The target is a fungal lipase-type domain-containing protein from Mycobacteriales.

Target sequence: MSFNPRFTRDTVLPMAEAAYAVFTTPAAEPALPAGYRKTALLQADVGVLDAITGLPDSARSLVERLTGAGPVFGLIANSRAARTVFVAFRGTLTAAEWLDDFDAFAGDYRPVAGFGHVHLGWMALYATIRDSLASNLATACAGCNHIVVTGHSLGAALAVLAAPDIFTNMPPNLEPALTTFGGPRTGLHDFAMSFNMTIDSCYRVVNLFDVVPHVPLPLPGLPYEHVGVEIAVDSGGPIDPVDRHRLAAYRAGLDKLVTSAAA

Starting minibinder sequence: MDKGEVRARQKELVREMKAAVEEGDANRVMAGLIAYFALITPSSQEKLKKYFKAIVRALNAPGDTKAELKRIIREMDADNFELLAQE

Backbone model:
């Protein structure tokens, strides 16, 4: 799938917004693009952490902190008319809270042997959500032949971790397409190589002056590297990393991109 | 590396991957593929992706997939890849 600015603004971004909405009101149907309906919630089960051998205390503490306000981390939605399933992960209320305590420890990407090394905190969080995704995906895919995975901020990191797992381990094993917004680096160079050989369609929308896409910094021994292809946007307005990171800014940046493409 | 050296390394990686399949060592199969990727041009890297995807699925599929993995590796070895080599 090539990058489509209008599809991204009008369909993918609303799914990323819906991932936040279902955290607030999980029983309600969130605002979704026409023809889409929620089919499942993505929910963390922190009990899974007890089965992870070698998990650093810092990664456990991060996951416990991020799940403390509630277990809902996103949704699955589909449209039979479009034959498409969306998997959308949310981030946190503010990125500043996890950025202040950001630990760059990396370890094995657990869902696929030999696939490379990823941020252990994000991997541990994804591990708590994984069974919720795996249990619901096949039903959502009935009558569908496309999966799009998305997320904003922390949710973008979760989307990156989910995609190779969906491809490899989750019937019907469709190859997902990714579009993410304002996501941090998720894995090391080896994970990025494996990812890019496995997932053909991955677009990372990056707003000018958003800080999150630039962390963690790559270092010798910790060569953090983005997956996929960067799509640069510029929301305009004041240079404020907090505001530039918000989904509203990403919508403004995409509006400009759609206007430029139509000209 | 010159073309002869790259071709020799390419064949060595195929042998190592086949041995890793026999031993059930998924990590060594994947490491071999990543090393193989580094020997070929960007246009040939696109052709490698179909083999990479097939191997990833076969390594994770239920049952005994050793014969399927060897078949995919043989097809990969028989395919034409443009090498990153100095003349």
């Amino acid at each position: 799938m090539s990058f489509n600015p209008r599809f991204t603004r009008d369909t993918v971004l609303p799914m990323a917004e819906a991932a936040y909405a279902v955290f607030t009101t999980p029983a309600a149907e969130p605002a979704l693009p026409a023809g889409y309906r929620k089919t499942a919630l993505l929910q963390a089960d922190v009990g899974v952490l007890d089965a992870i051998t070698g998990l650093p205390d810092s990664a456990r503490s991060l996951v416990e902190r991020l799940t403390g306000a509630g277990p809902v981390f996103g949704l699955i939605a589909n449209s039979r008319a479009a034959r498409t399933v969306f998997v959308a992960f949310r981030g946190t209320l503010t990125a500043a809270e996890w950025l202040d305590d950001f630990d760059a420890f990396a370890g094995d990407y657990r869902p696929v042997a030999g696939f490379g090394h990823v941020h252990l905190g994000w991997m541990a969080l994804y591990a708590t959500i994984r069974d919720s995704l795996a249990s619901n995906l096949a039903t959502a895919c009935a009558g569908c032949n496309h999966i799009v995975v998305t997320g904003h901020s922390l949710g973008a990191a979760l989307a990156v971790l989910a995609a190779p797992d969906i491809f490899t381990n989750m019937p019907p094993n469709l190859e997902p397409a990714l579009t993410t917004f304002g996501g941090p680096r998720t894995g090391l160079h080896d994970f990025a190589m494996s990812f890019n050989m496995t997932i053909d369609s991955c677009y990372r929308v990056v707003n000018l002056f958003d800080v999150v896409p630039h962390v963690p910094l790559p270092l010798p021994g910790l060569p953090y590297e983005h997956v996929g292809v960067e799509i640069a946007v510029d929301s305009g307005g004041p240079i404020d990393p907090v505001d530039r990171h918000r989904l509203a800014a990403y919508r403004a940046g995409l509006d400009k991109l759609v206007t430029s493409a139509a000209a | 590396m010159d073309k002869g050296e790259v071709r020799a390394r390419q064949k060595e990686l195929v042998r190592e991957m086949k041995a890793a399949v026999e031993e059930g060592d998924a990590n060594r199969v994947m490491a071999g593929l990543i090393a193989y990727f580094a020997l070929i041009t960007p246009s040939s890297q696109e052709k490698l992706k179909k083999y990479f995807k097939a191997i990833v699925r076969a390594l994770n599929a239920p049952g005994d997939t050793k014969a399927e993995l060897k078949r995919i590796i043989r097809e990969m070895d028989a395919d034409n890849f443009e090498l990153l080599a100095q003349e």

All structures and binding effects described here are computed predictions, and none has been measured in an experiment.

The first step is K49Q, in helix 3 of the binder, where the lysine lies against target M197 and forms a salt bridge with D200. The modelled interaction gets much weaker, and the variant cannot be placed reliably on the target. Glutamine keeps much of lysine's length but has no charge, which suggests that the pairing with D200 matters.

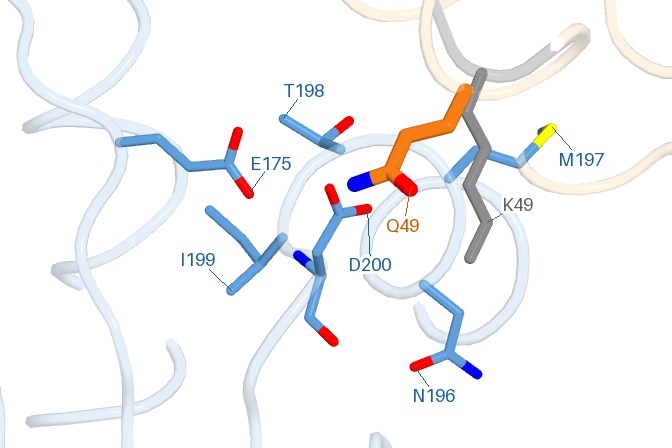
K49Q laid onto the earlier design's pose near target M197 and D200, with the old side chain gray, the new one orange and target residues blue. In every panel, a dashed line is a polar contact in that particular model; a bond that most other predictions lack is treated as absent in the text.

One helical turn along, K53G replaces a lysine that touches target F167 and T198 and pairs with both E175 and D200. This substitution is expected to hurt badly. No dependable binding arrangement emerges, plausibly because glycine gives up both salt bridges and also makes the helix less stable.

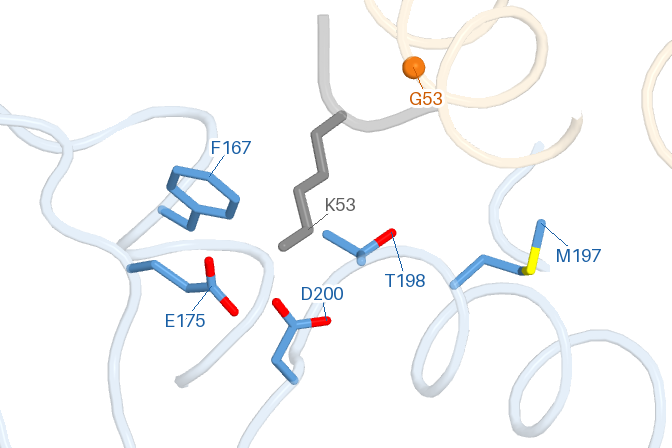
K53G beside target F167, E175, T198 and D200.

F52S changes the neighbouring helix 3 residue, whose ring rests on target S194 and M197. The modelled interaction becomes much stronger, and this variant is now the incumbent. The serine still touches M197 and adds a hydrogen bond to its backbone. Elsewhere, binder A26, L33 and V56 gain contacts with target A113, M197 and F115, respectively, while binder N27 loses its hydrogen bond to target G114 and V56 leaves target T168. The smaller side chain may let the helices settle differently, so the gain need not come from the new hydrogen bond alone.

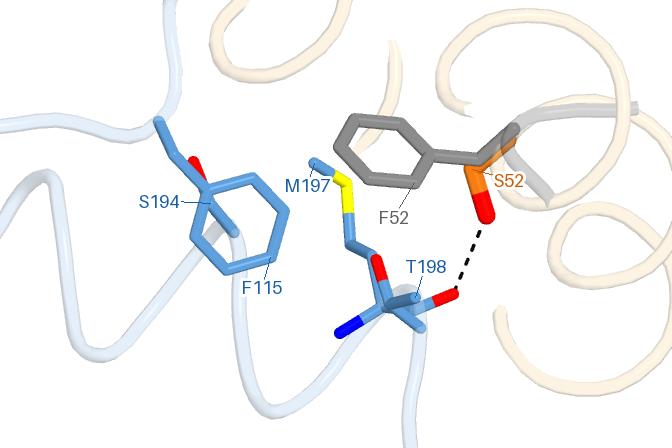
F52S with target F115, S194, M197 and T198.

The next step, R57Y, alters a helix 3 arginine that leans on target F167 and hydrogen-bonds to the backbones of F167 and N173. Predicted binding falls sharply, leaving no trustworthy pose. Arginine carries several hydrogen-bond donors on a flexible stem, a combination that a rigid tyrosine probably cannot imitate.

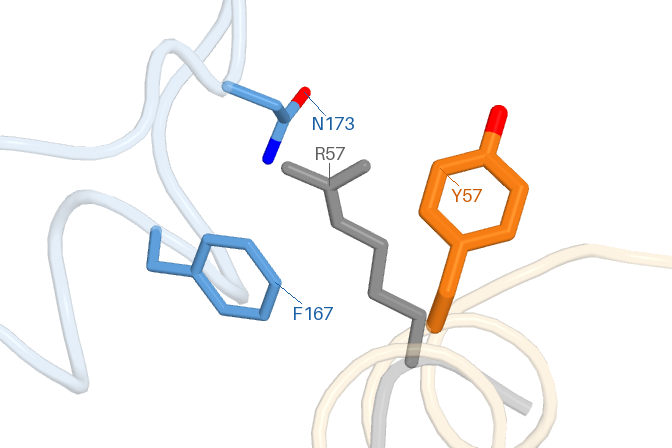
R57Y overlaid on the earlier design's pose, next to target F167 and N173.

In binder helix 2, L33W enlarges a leucine that touches target M197. The substitution is expected to hurt. Tryptophan reaches the same methionine and finds no further partner, so its bulk may be harder to accommodate while bringing nothing in return.

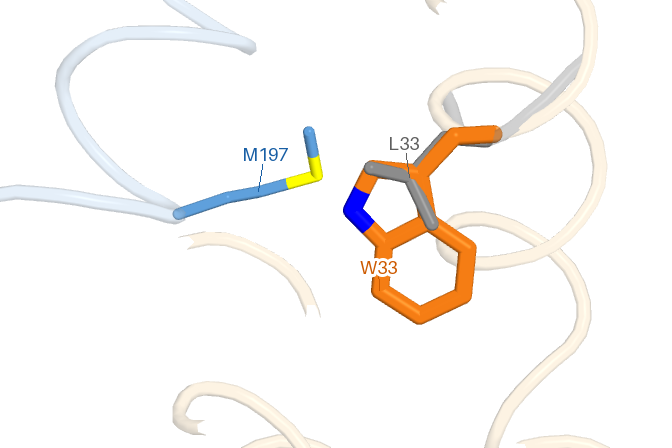
L33W alongside target M197.

R57W returns to the binder arginine that bonds to the backbone at target F167 and N173. Here the modelled interaction is far weaker than the incumbent's. The tryptophan lies against both residues but makes neither hydrogen bond. Taken with the tyrosine result, this suggests that covering the patch with a ring is a poor substitute for engaging its polar backbone.

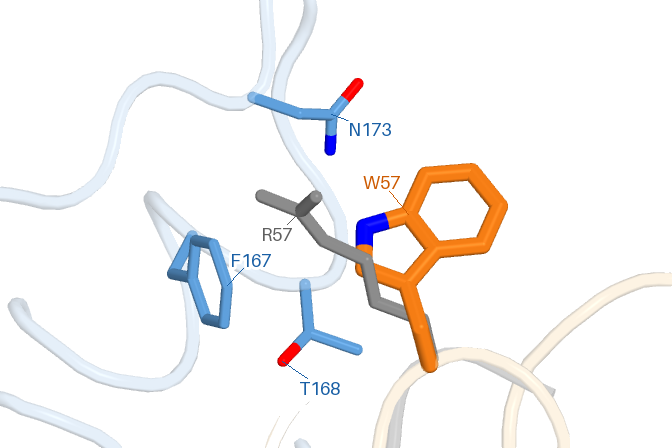
R57W near target F167, T168 and N173.

L59N puts a polar amide in place of a helix 3 leucine that has no consistent contact with the target. A large loss of binding is predicted, and the binder's placement becomes uncertain. Interface contacts do not explain this; the leucine may help hold the binder's own helices together.

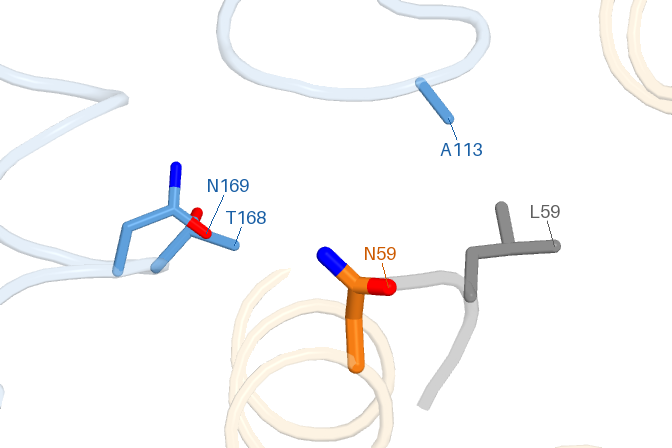
L59N superimposed on the earlier design's pose, with target A113, T168 and N169.

S52Y replaces the incumbent's serine, which touches target M197 and bonds to its backbone. The modelled interaction weakens greatly, with no well-defined complex. Tyrosine also has a hydroxyl, but carries it at the far end of a ring, where it probably cannot make the same bond and may crowd the interface.

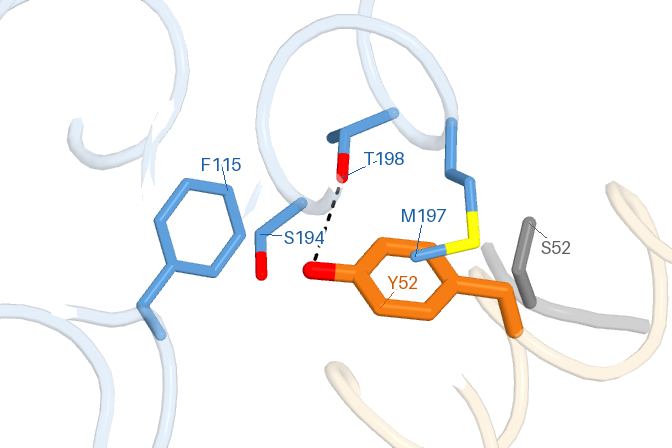
S52Y among target F115, S194, M197 and T198.

With N80A, the change falls on a binder loop asparagine that makes no lasting contact with the target. It is expected to hurt severely, and no reliable pose is found. Again the contacts offer no explanation, although asparagine often supports local backbone shapes that alanine suits less well.

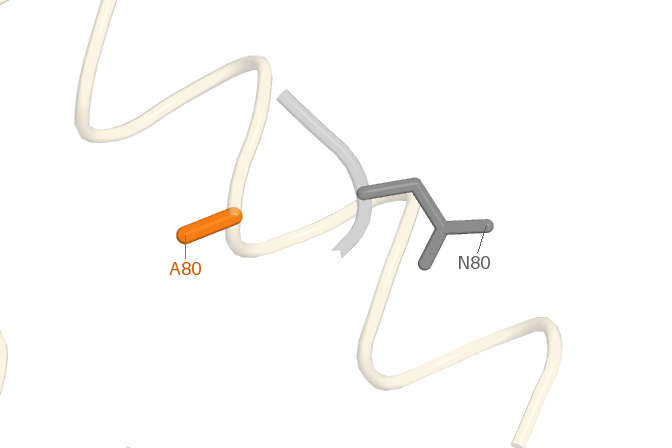
N80A laid onto the earlier design's pose, with no target residue close enough to draw.

K53T revisits the binder lysine that rests on target F167 and T198 and bridges to E175 and D200. The result is a much weaker modelled interaction, without a settled position for the binder. Threonine and glycine both lack lysine's reach and charge, pointing to the lost salt bridges as a shared cause, though neither is a good helix former either.

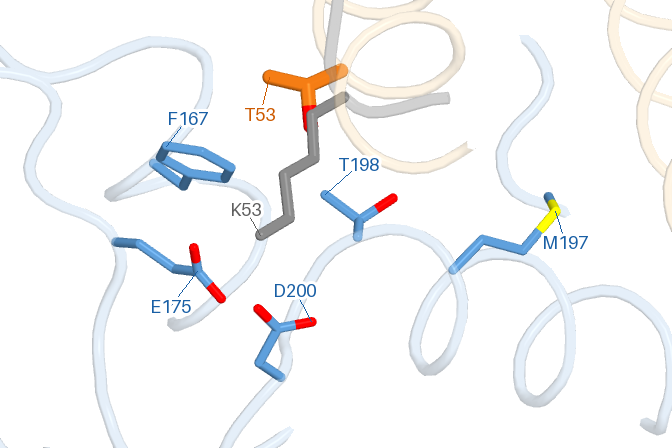
K53T with target F167, E175, T198 and D200.

Back in helix 2, I34R exchanges an isoleucine that sits against target M193 and M197. This substitution is expected to help, and the variant becomes the incumbent, with F52S retained. Arginine keeps both methionine contacts, reaches target D190, and hydrogen-bonds to S194 and the backbone of G114. Its hydrocarbon stem seems to do the isoleucine's job while its tip finds polar partners beyond.

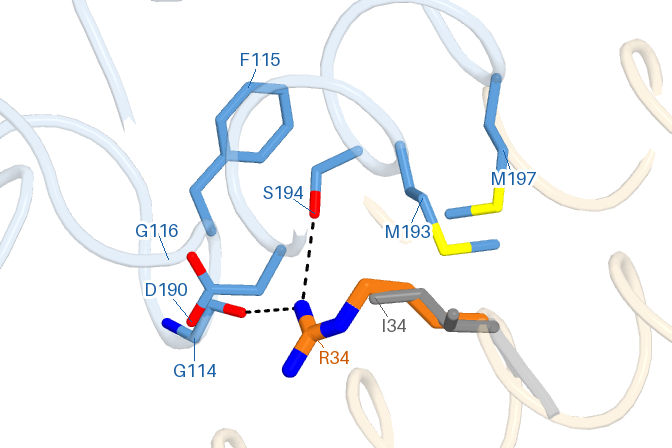
I34R surrounded by target G114, D190, M193, S194 and M197.

R34N then shortens that arginine, which spans target G114, D190, M193, S194 and M197. The modelled interaction gets weaker, so R34 stays. Asparagine touches only M193, and binder S52 loses its hydrogen bond to target M197. Polarity alone appears insufficient here without the length to reach those partners.

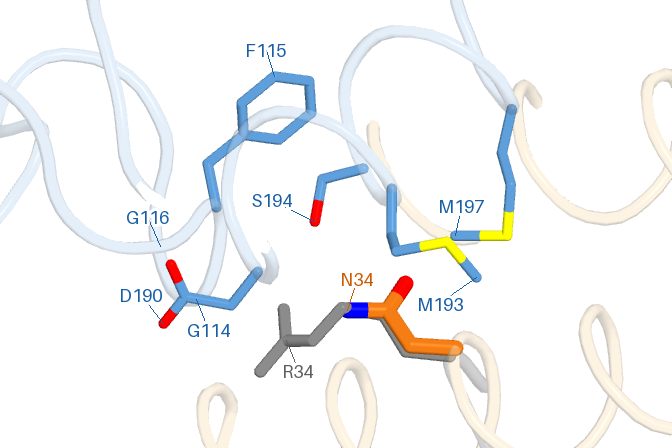
R34N near target G114, D190, M193, S194 and M197.

N60F introduces a ring in helix 3, where the asparagine contacts target V112 and T168 and hydrogen-bonds to the A113 backbone. Predicted binding is much poorer. The binder shifts, placing the phenylalanine against target A95, L99, P241 and V242, while binder A26, K49 and V56 lose their respective contacts with target A113, M197 and F115. The asparagine's hydrogen bond may help keep the binder in register, whereas the ring appears to favor a different hydrophobic patch.

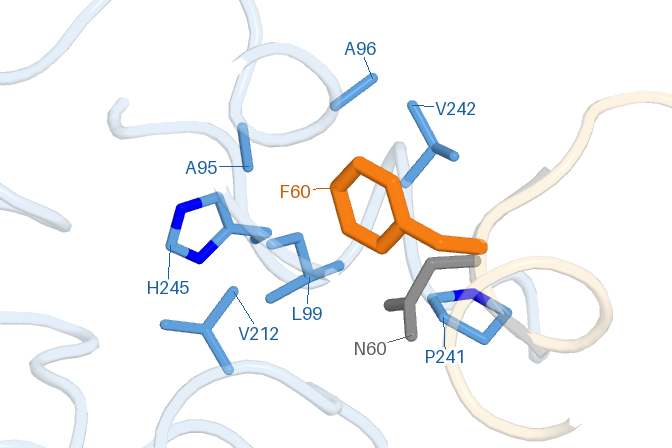
N60F, with the old binder laid onto the new pose, beside target A95, L99, P241 and V242.

S52F restores the starting phenylalanine in place of the serine bonded to target M197, this time with R34 present. The modelled interaction is essentially unchanged, and the incumbent keeps its serine. The ring rests on target S194 and M197 without the backbone bond. Binder M30 and V56 gain contacts with target F115 and T168, respectively, binder L33 and R34 lose theirs with M197, and binder E46 no longer sits near the like charge of target D200. These changes may roughly cancel. Serine's earlier advantage thus seems to depend on its surroundings, including the residue at position 34.

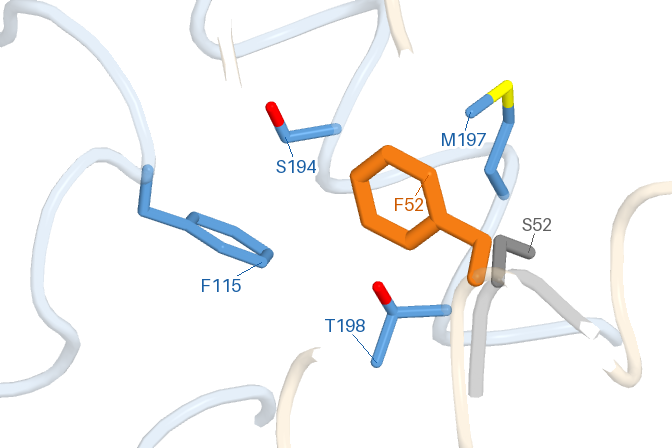
S52F against target F115, S194, M197 and T198.

The best design overall carries F52S and I34R. Its interface is confidently predicted, and its modelled interaction is much stronger than that of the start.

Final sequence: MDKGEVRARQKELVREMKAAVEEGDANRVMAGLRAYFALITPSSQEKLKKYSKAIVRALNAPGDTKAELKRIIREMDADNFELLAQE

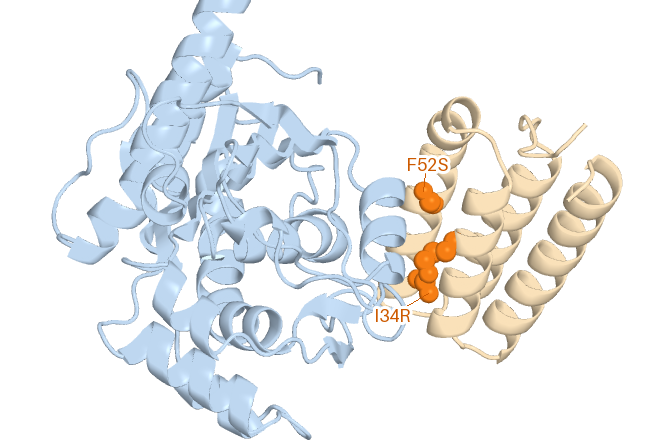
The whole final complex, with the target pale blue, the binder pale orange and the side chains from F52S and I34R as orange spheres.

Against this target, the predictions favor long, positively charged side chains around a hydrophobic centre at target M193 and M197, which binder L33, R34 and F37 help cover. Binder K49 and K53 meet the acidic patch of target E175 and D200. Arginine suits position 57, where it bonds to the target backbone, and position 34, where it combines packing with hydrogen bonds. Position 60 favors a hydrogen-bonding asparagine over phenylalanine. Position 52 favors serine when 34 is isoleucine, but accepts phenylalanine about equally when 34 is arginine.

The predictions argue against removing the charge at 49 or 53, asparagine at 34, tyrosine at 52, and the aromatic replacements tried at 33, 57 and 60. They also favor keeping binder L59 and N80, even though neither consistently touches the target.